# Reading a nanobody interface with a Clostridium PRD domain-containing protein

The target, a PRD domain-containing protein from Clostridium, or possibly one domain of it: MNLMTRLVILKDAGQIDQNIHGDIIKIIDMFDEKYNIKLTEENASMLITHLAISFKRIKIGETVNPIEEIMYEEIRADKNYKKAEAIFKDIEVTIGKSINDNEKGFIIMHLCSLLHNEDTDKNTDENIIKDV

The starting nanobody: EVQLLESGGGEVQPGGSLRLSCAASGFTFSDGDMHWYRQAPGKQREWVSTIMMGGLAFYASSVKGRFTISRDNAKNTLYLQMSSLRAEDTAVYYCAKTKGTSRTGRPDLYWGQGTLVTVKP

Predicted structure:
Amino acid sequence: MNLMTRLVILKDAGQIDQNIHGDIIKIIDMFDEKYNIKLTEENASMLITHLAISFKRIKIGETVNPIEEIMYEEIRADKNYKKAEAIFKDIEVTIGKSINDNEKGFIIMHLCSLLHNEDTDKNTDENIIKDV
Amino acid sequence: EVQLLESGGGEVQPGGSLRLSCAASGFTFSDGDMHWYRQAPGKQREWVSTIMMGGLAFYASSVKGRFTISRDNAKNTLYLQMSSLRAEDTAVYYCAKTKGTSRTGRPDLYWGQGTLVTVKP
């Protein structure tokens, strides 16, 4: 299965609509264009699924409990946290919408995981998003 | 059906070491975040550690530097290596797996039955 098939399945199951589907495609393109990260089923299936369901919750006005504060404190201490936070802001810019704080912690956790894998595979400690 | 079975608990002296194991079945083990929780007598269950599907790990401050979470995807097994054990580490330790896309936002978890660790005073 690939990420595009995953999104079609979520849409066909009524979990997301065409607008959310389009927003996720823009995010996938942003990762490739700005961060040189190709999102795949292997590296981003959970991130993409979580983003899609989070956007559905926001659209229909559902609220969620935030990530446990003790866990989020450790996420904020991760070496990739600042880059993950920058990517989170770029996600909001890409879709033209704010993502509420209750969703932010879970999304950042998955972004840290993605960046950790990129660090071990391709890159070490560099400011890819600042290359001017 | 998701099944999680912890083992490796026992009695240990302060400063000692134990390795807990969690045998997992009923899901694609490599695709999920896995966790350890613990519950001391008379207390609420508390988060100990998380390992993400790509290997990134997080630890509660009370165990950081002493505990190591790891996973072996070929064996479908989650581990917790515990060292420098203290009396306050005495608890039932639970393996947990994040359910898929929960509507509550807080991760719904599948739980194992737990394994008892006793650090003698």

The site is mostly helical. From the binder's CDR2 loop, M52 rests on target M109, H110 and S113; M53 on M46; L56 on C112, S113 and H116; and F58 on E74, I75 and D78. In the binder's framework, W47 covers target I70, M71 and E74, while K64 forms a salt bridge with E74.

Numbering is sequential along each chain and follows no antibody scheme. All structures and outcomes here are computed, and none has been tested experimentally. Each candidate is built on and compared with the best design so far, called the reference.

## G54→Y and G55→V

What happens when two CDR2 glycines gain bulky side chains?

Prediction: The candidate scores below the starting design, which remains the reference. G54 only grazes target S113, H116 and N117, and G55 grazes H116; the changed binder cannot be placed reliably. The loop may need glycine's small size or flexibility at either position.

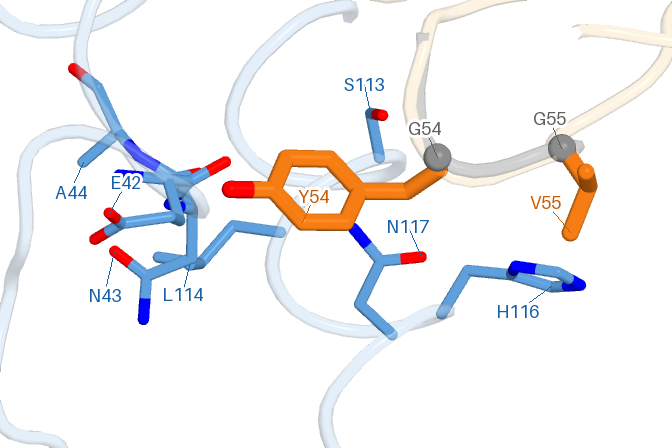
G54→Y and G55→V overlaid on the earlier pose, with old side chains gray, new ones orange and target residues, including S113, H116 and N117, blue. Only one of the repeated predictions is pictured each time, with dashes for its possible hydrogen bonds; the text goes by what most predictions agree on, which may be fewer bonds.

## P107→E

How does glutamate fare in place of a CDR3 proline?

Prediction: Predicted affinity rises, and this candidate becomes the reference. P107 has no stable target contact, whereas E107 hydrogen-bonds to target N65, whose amide suits a carboxylate partner. Binder T101 also settles against target M46, so the benefit may be partly indirect.

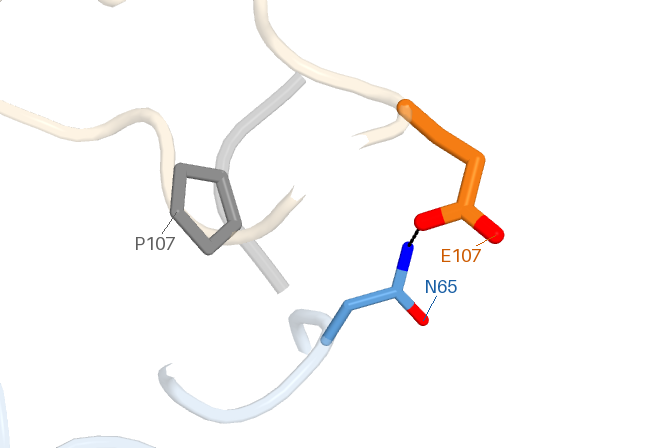
P107→E beside target N65, with the old binder overlaid on the new pose.

## F58→H

Can histidine stand in for this CDR2 phenylalanine?

Prediction: Predicted binding is greatly reduced, so F58 stays. Its ring lies against target E74, I75 and D78, while the histidine version finds no dependable pose. A smaller, more polar ring probably covers I75 and the acids' carbon stems less well.

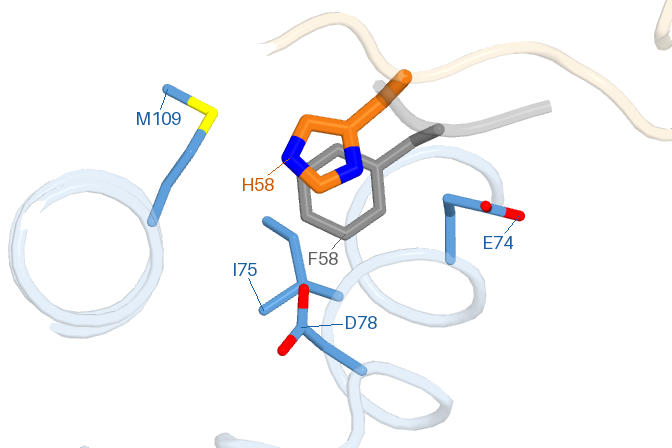
F58→H with target E74, I75, D78 and M109.

## D33→S

Does removing a negative charge from CDR1 matter?

Prediction: Predicted binding is essentially unchanged, and the reference stands. D33 brushes target M109 and H110, and serine makes no lasting contact. Binder T101 leaves target M46, suggesting that this contact contributes little.

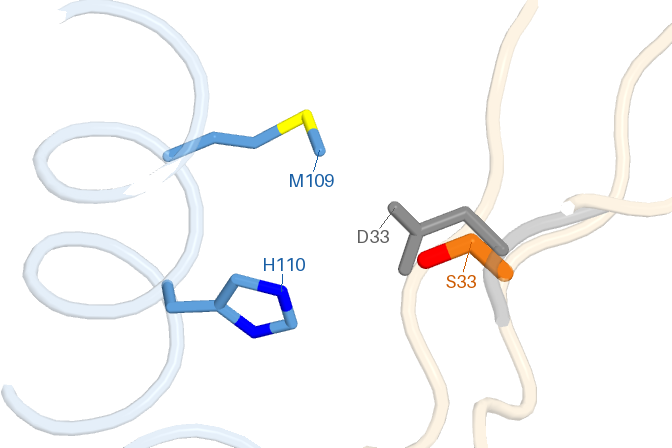
D33→S near target M109 and H110.

## M52→Q

What if a CDR2 methionine becomes a glutamine of similar length?

Prediction: Predicted affinity falls sharply, and M52 is retained. Methionine nestles against target M109, H110 and S113; with glutamine, the binding mode is uncertain. An amide is costly to bury without hydrogen-bond partners, which may explain the difference.

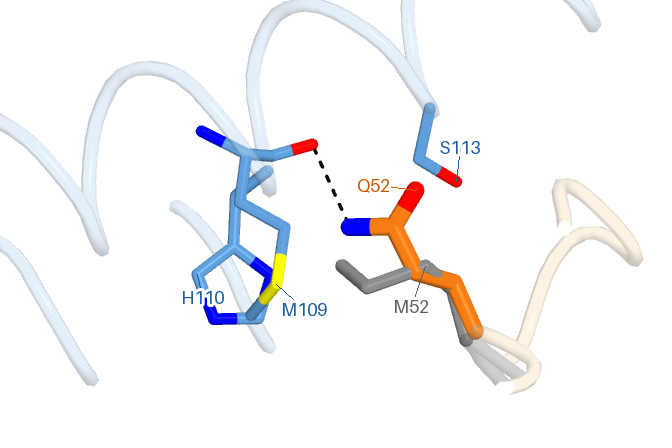
M52→Q with target M109, H110 and S113.

## L56→S and R106→K

What follows from a small polar residue in CDR2 and a different positive residue in CDR3?

Prediction: The modelled interface deteriorates severely, and neither change is kept. In the reference, L56 lies against target C112 and H116, and R106 forms a salt bridge with target E68. The candidate has no trustworthy pose. Lysine preserves the charge, making lost leucine packing a plausible cause, but the effects are not separated.

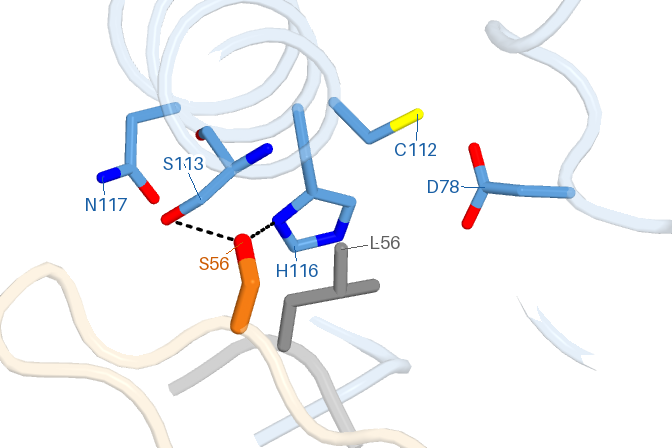
L56→S with target residues including C112, S113 and H116.

## F58→V and R106→N

How does the binder respond to shorter side chains at these CDR2 and CDR3 positions?

Prediction: It scores far below the reference, and both changes are dropped. No convincing complex emerges. Valine probably cannot span target E74, I75 and D78 as F58 does, and asparagine cannot reproduce the salt bridge to target E68. Either loss could matter.

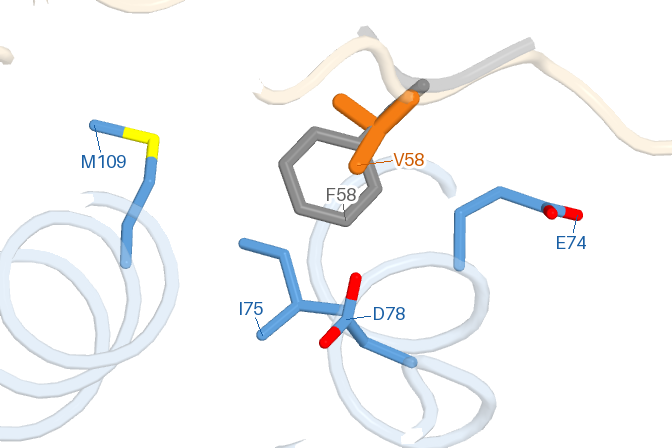
F58→V with target E74, I75, D78 and M109.

## R103→G

What does trading a CDR3 arginine for glycine do?

Prediction: Predicted binding is improved, and G103 joins the reference. Neither residue touches the target consistently, so contacts do not explain the gain. Altered loop flexibility or charge might contribute.

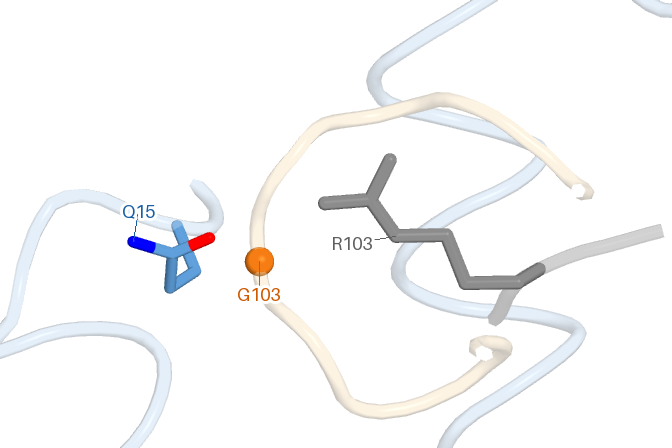
R103→G with target Q15, the old binder superposed on the new pose.

## G105→S

Does a small hydroxyl side chain in CDR3 make a difference?

Prediction: The candidate scores about level with the reference and is not adopted. G105 skims target R57, while serine packs against target N65 and hydrogen-bonds to it. The pose also shifts, and the added bond brings no clear net benefit.

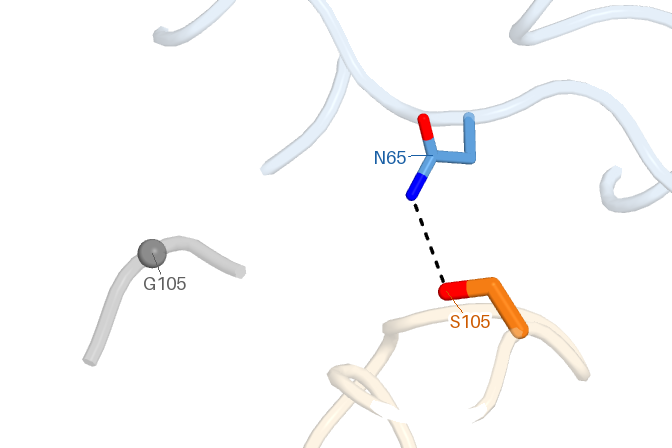
G105→S beside target N65, with the old binder overlaid on the new pose.

## G105→H

What about histidine at the same position?

Prediction: Predicted affinity holds roughly steady, so G105 remains. Packing against target N65 replaces the glancing contact with R57, and again the pose moves. The position appears to tolerate side chains of quite different sizes.

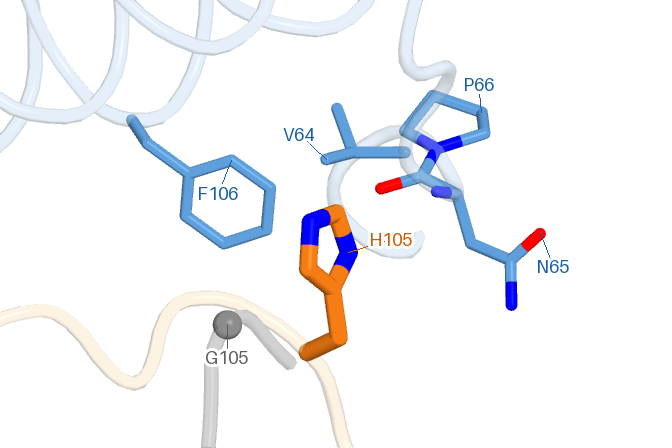
G105→H with target V64, N65, P66 and F106, the old binder superposed on the new pose.

## T101→G

What happens when this CDR3 threonine loses its side chain?

Prediction: The modelled interface improves, giving a new reference. Threonine's packing against target T49 gives way to a backbone hydrogen bond with target R57, perhaps because the loop settles differently. Binder D31 also gains a salt bridge with target R6, though it approaches the like-charged target E41.

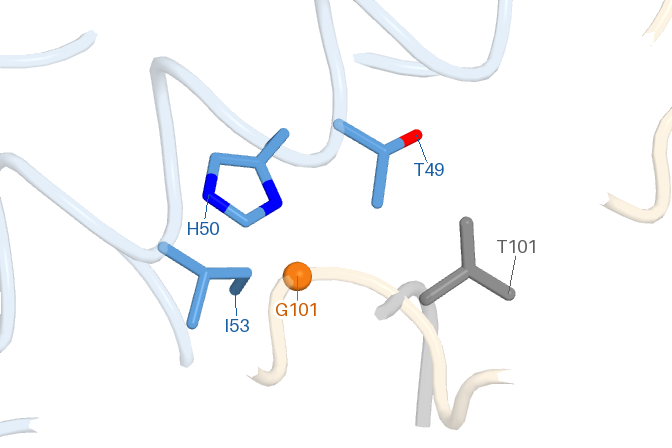
T101→G with target T49, H50 and I53, the old binder overlaid on the new pose.

## M53→Y

How does tyrosine compare with methionine at this CDR2 position?

Prediction: Predicted affinity falls, and the reference keeps M53. Both residues lie against target M46, and tyrosine adds a hydrogen bond to the backbone of target N43. However, binder D31 loses its salt bridge to target R6, along with its proximity to E41. The local bond may not repay the adjustment elsewhere.

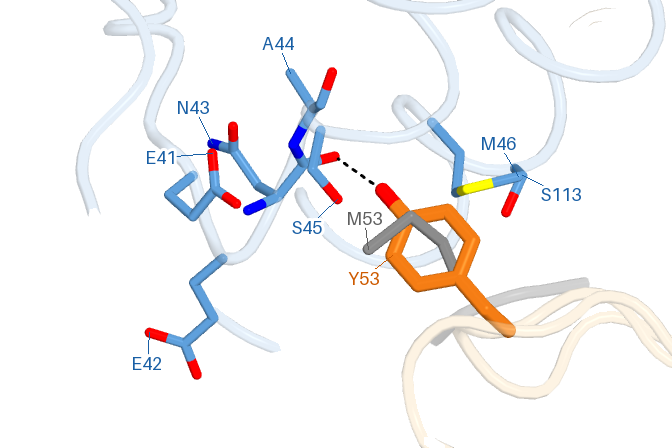
M53→Y with target residues including E41, N43 and M46.

## M53→L and G101→Q

What if leucine goes there instead, together with glutamine in CDR3?

Prediction: Predicted binding is reduced, and neither change carries forward. L53 still meets target M46. Q101 keeps the backbone bond to target R57 and adds packing against T49 and I53. Binder R106 gains a salt bridge with target E68 and D31 moves from target E41, but binder T104 loses target M71. These mixed contacts do not readily explain the decline.

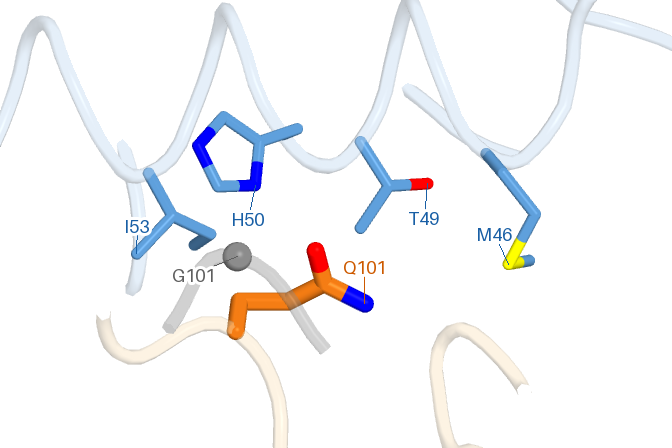
G101→Q with target M46, T49, H50 and I53.

## T104→M

How does a longer, more hydrophobic side chain fare here in CDR3?

Prediction: Predicted binding is about the same, so T104 stays. Methionine keeps contact with target F106 and exchanges M71 for I67. Binder D33 gains a hydrogen bond to target H110, while D31 loses its salt bridge to target R6. These trades may cancel.

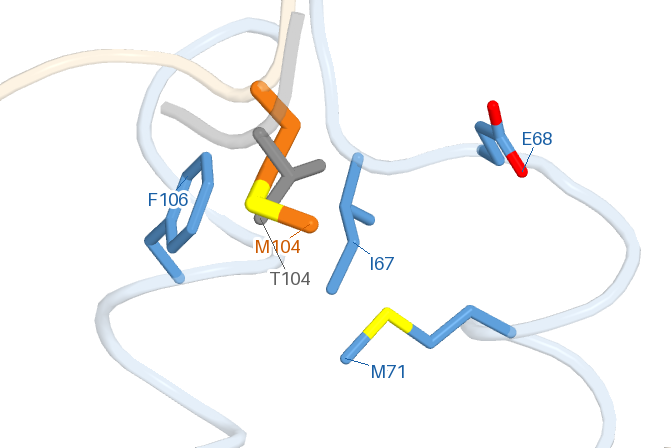
T104→M with target I67, E68, M71 and F106.

## T50→Y and T104→L

What comes of enlarging threonines in both CDR2 and CDR3?

Prediction: Predicted affinity falls steeply, and both threonines remain. Y50 keeps threonine's contact with target M71 and adds M109; L104 keeps target F106 and trades M71 for I67 and M109. The pose shifts: binder H35 reaches target M71, binder Y37 and R106 engage target E68, and D31 leaves target R6 and E41. Despite the new contacts, the combined bulk may force a poorer fit.

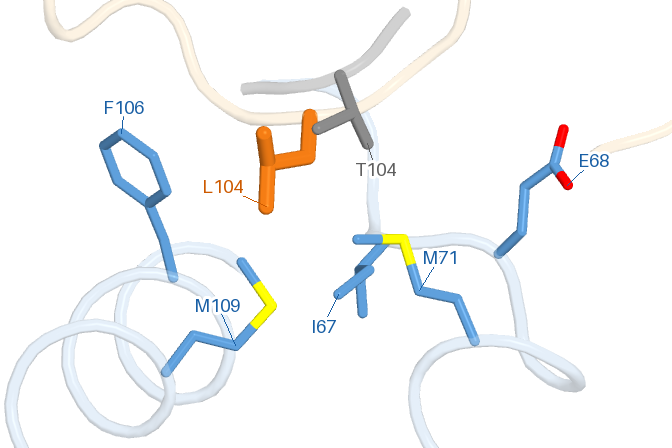
T104→L with target I67, E68, M71, F106 and M109.

## D33→I and G105→S

What happens when a hydrophobic CDR1 residue accompanies the CDR3 serine?

Prediction: The pair scores above the reference, and both changes are kept. D33 lightly touches target M46 and H110, and I33 likewise only brushes M109 and H110. S105 packs against target N65, where glycine has no steady partner. Binder Y37 gains a hydrogen bond to target E68, binder I51 and G55 reach target N127, and M52 loses target H110. Since G105→S alone is neutral on an earlier reference, isoleucine or the combination may be responsible.

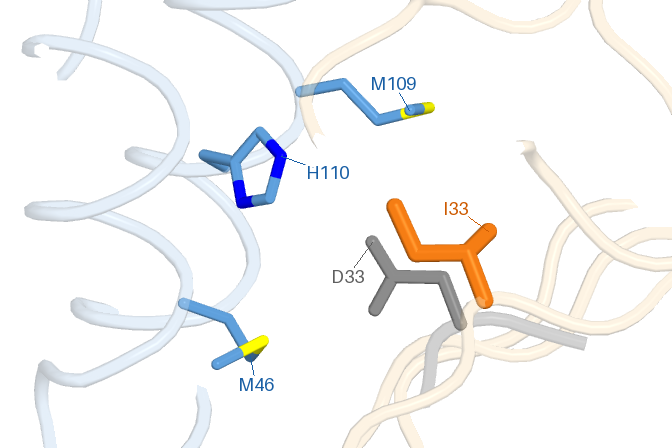
D33→I with target M46, M109 and H110.

## M53→Y and F58→Y

How do two CDR2 tyrosines fare together?

Prediction: Predicted affinity rises, and both enter the reference. Y53 keeps methionine's contact with target M46, adds H110 and S113, and hydrogen-bonds to H110. Y58 preserves the ring's packing against target E74, I75 and D78 and adds a hydrogen bond to D78. Bonds from binder G55 to target N127 and binder E107 to target N65 disappear. Y53 has different partners here than when it scores lower alone, so its value may depend on context, and neither tyrosine can take sole credit.

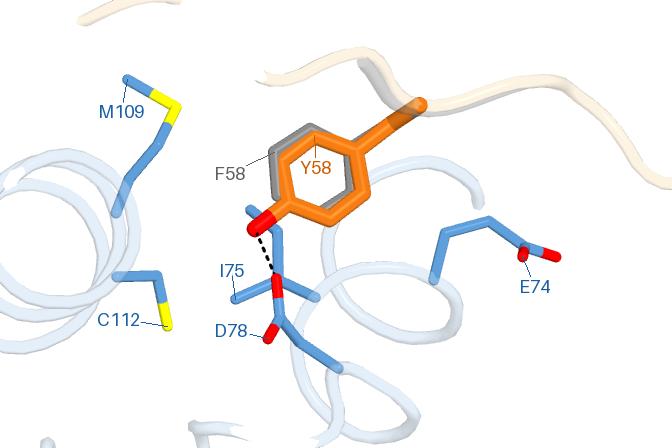
F58→Y with target residues including E74, I75 and D78.

## The final design and what this target wants

That last candidate is the best overall, scoring far above the start with a confidently modelled interface. It carries D33→I, M53→Y, F58→Y, T101→G, R103→G, G105→S and P107→E.

Its sequence: EVQLLESGGGEVQPGGSLRLSCAASGFTFSDGIMHWYRQAPGKQREWVSTIMYGGLAYYASSVKGRFTISRDNAKNTLYLQMSSLRAEDTAVYYCAKTKGGSGTSREDLYWGQGTLVTVKP

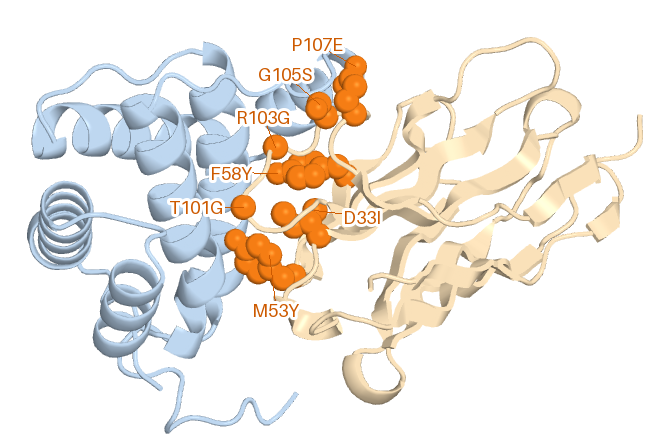
The final complex, with the target pale blue, the binder pale orange and side chains that differ from the start as orange spheres.

The predictions favor a hydrophobic and aromatic CDR2 against the target's helices: methionine at 52 on target M109, H110 and S113, probably leucine at 56 on C112 and H116, and a six-membered aromatic ring at 58 over I75. Tyrosines at 53 and 58 are favored together, preserving packing while bonding to target H110 and D78. The framework supports this patch, with W47 on target I70 and M71, K64 paired with target E74, and Y37 bonded to target E68.

In CDR3, they favor glycine at 101 and 103 and glutamate at 107. The G101 backbone meets target R57, compact T104 sits on target M71 and M109, S105 touches target N65, and positive R106 pairs with target E68.

They disfavor polar replacement of M52, smaller residues at 58 and probably 56, and paired bulky substitutions at 54 and 55 or at 50 and 104. An added contact does not reliably raise predicted affinity, so each needs weighing against what moves elsewhere.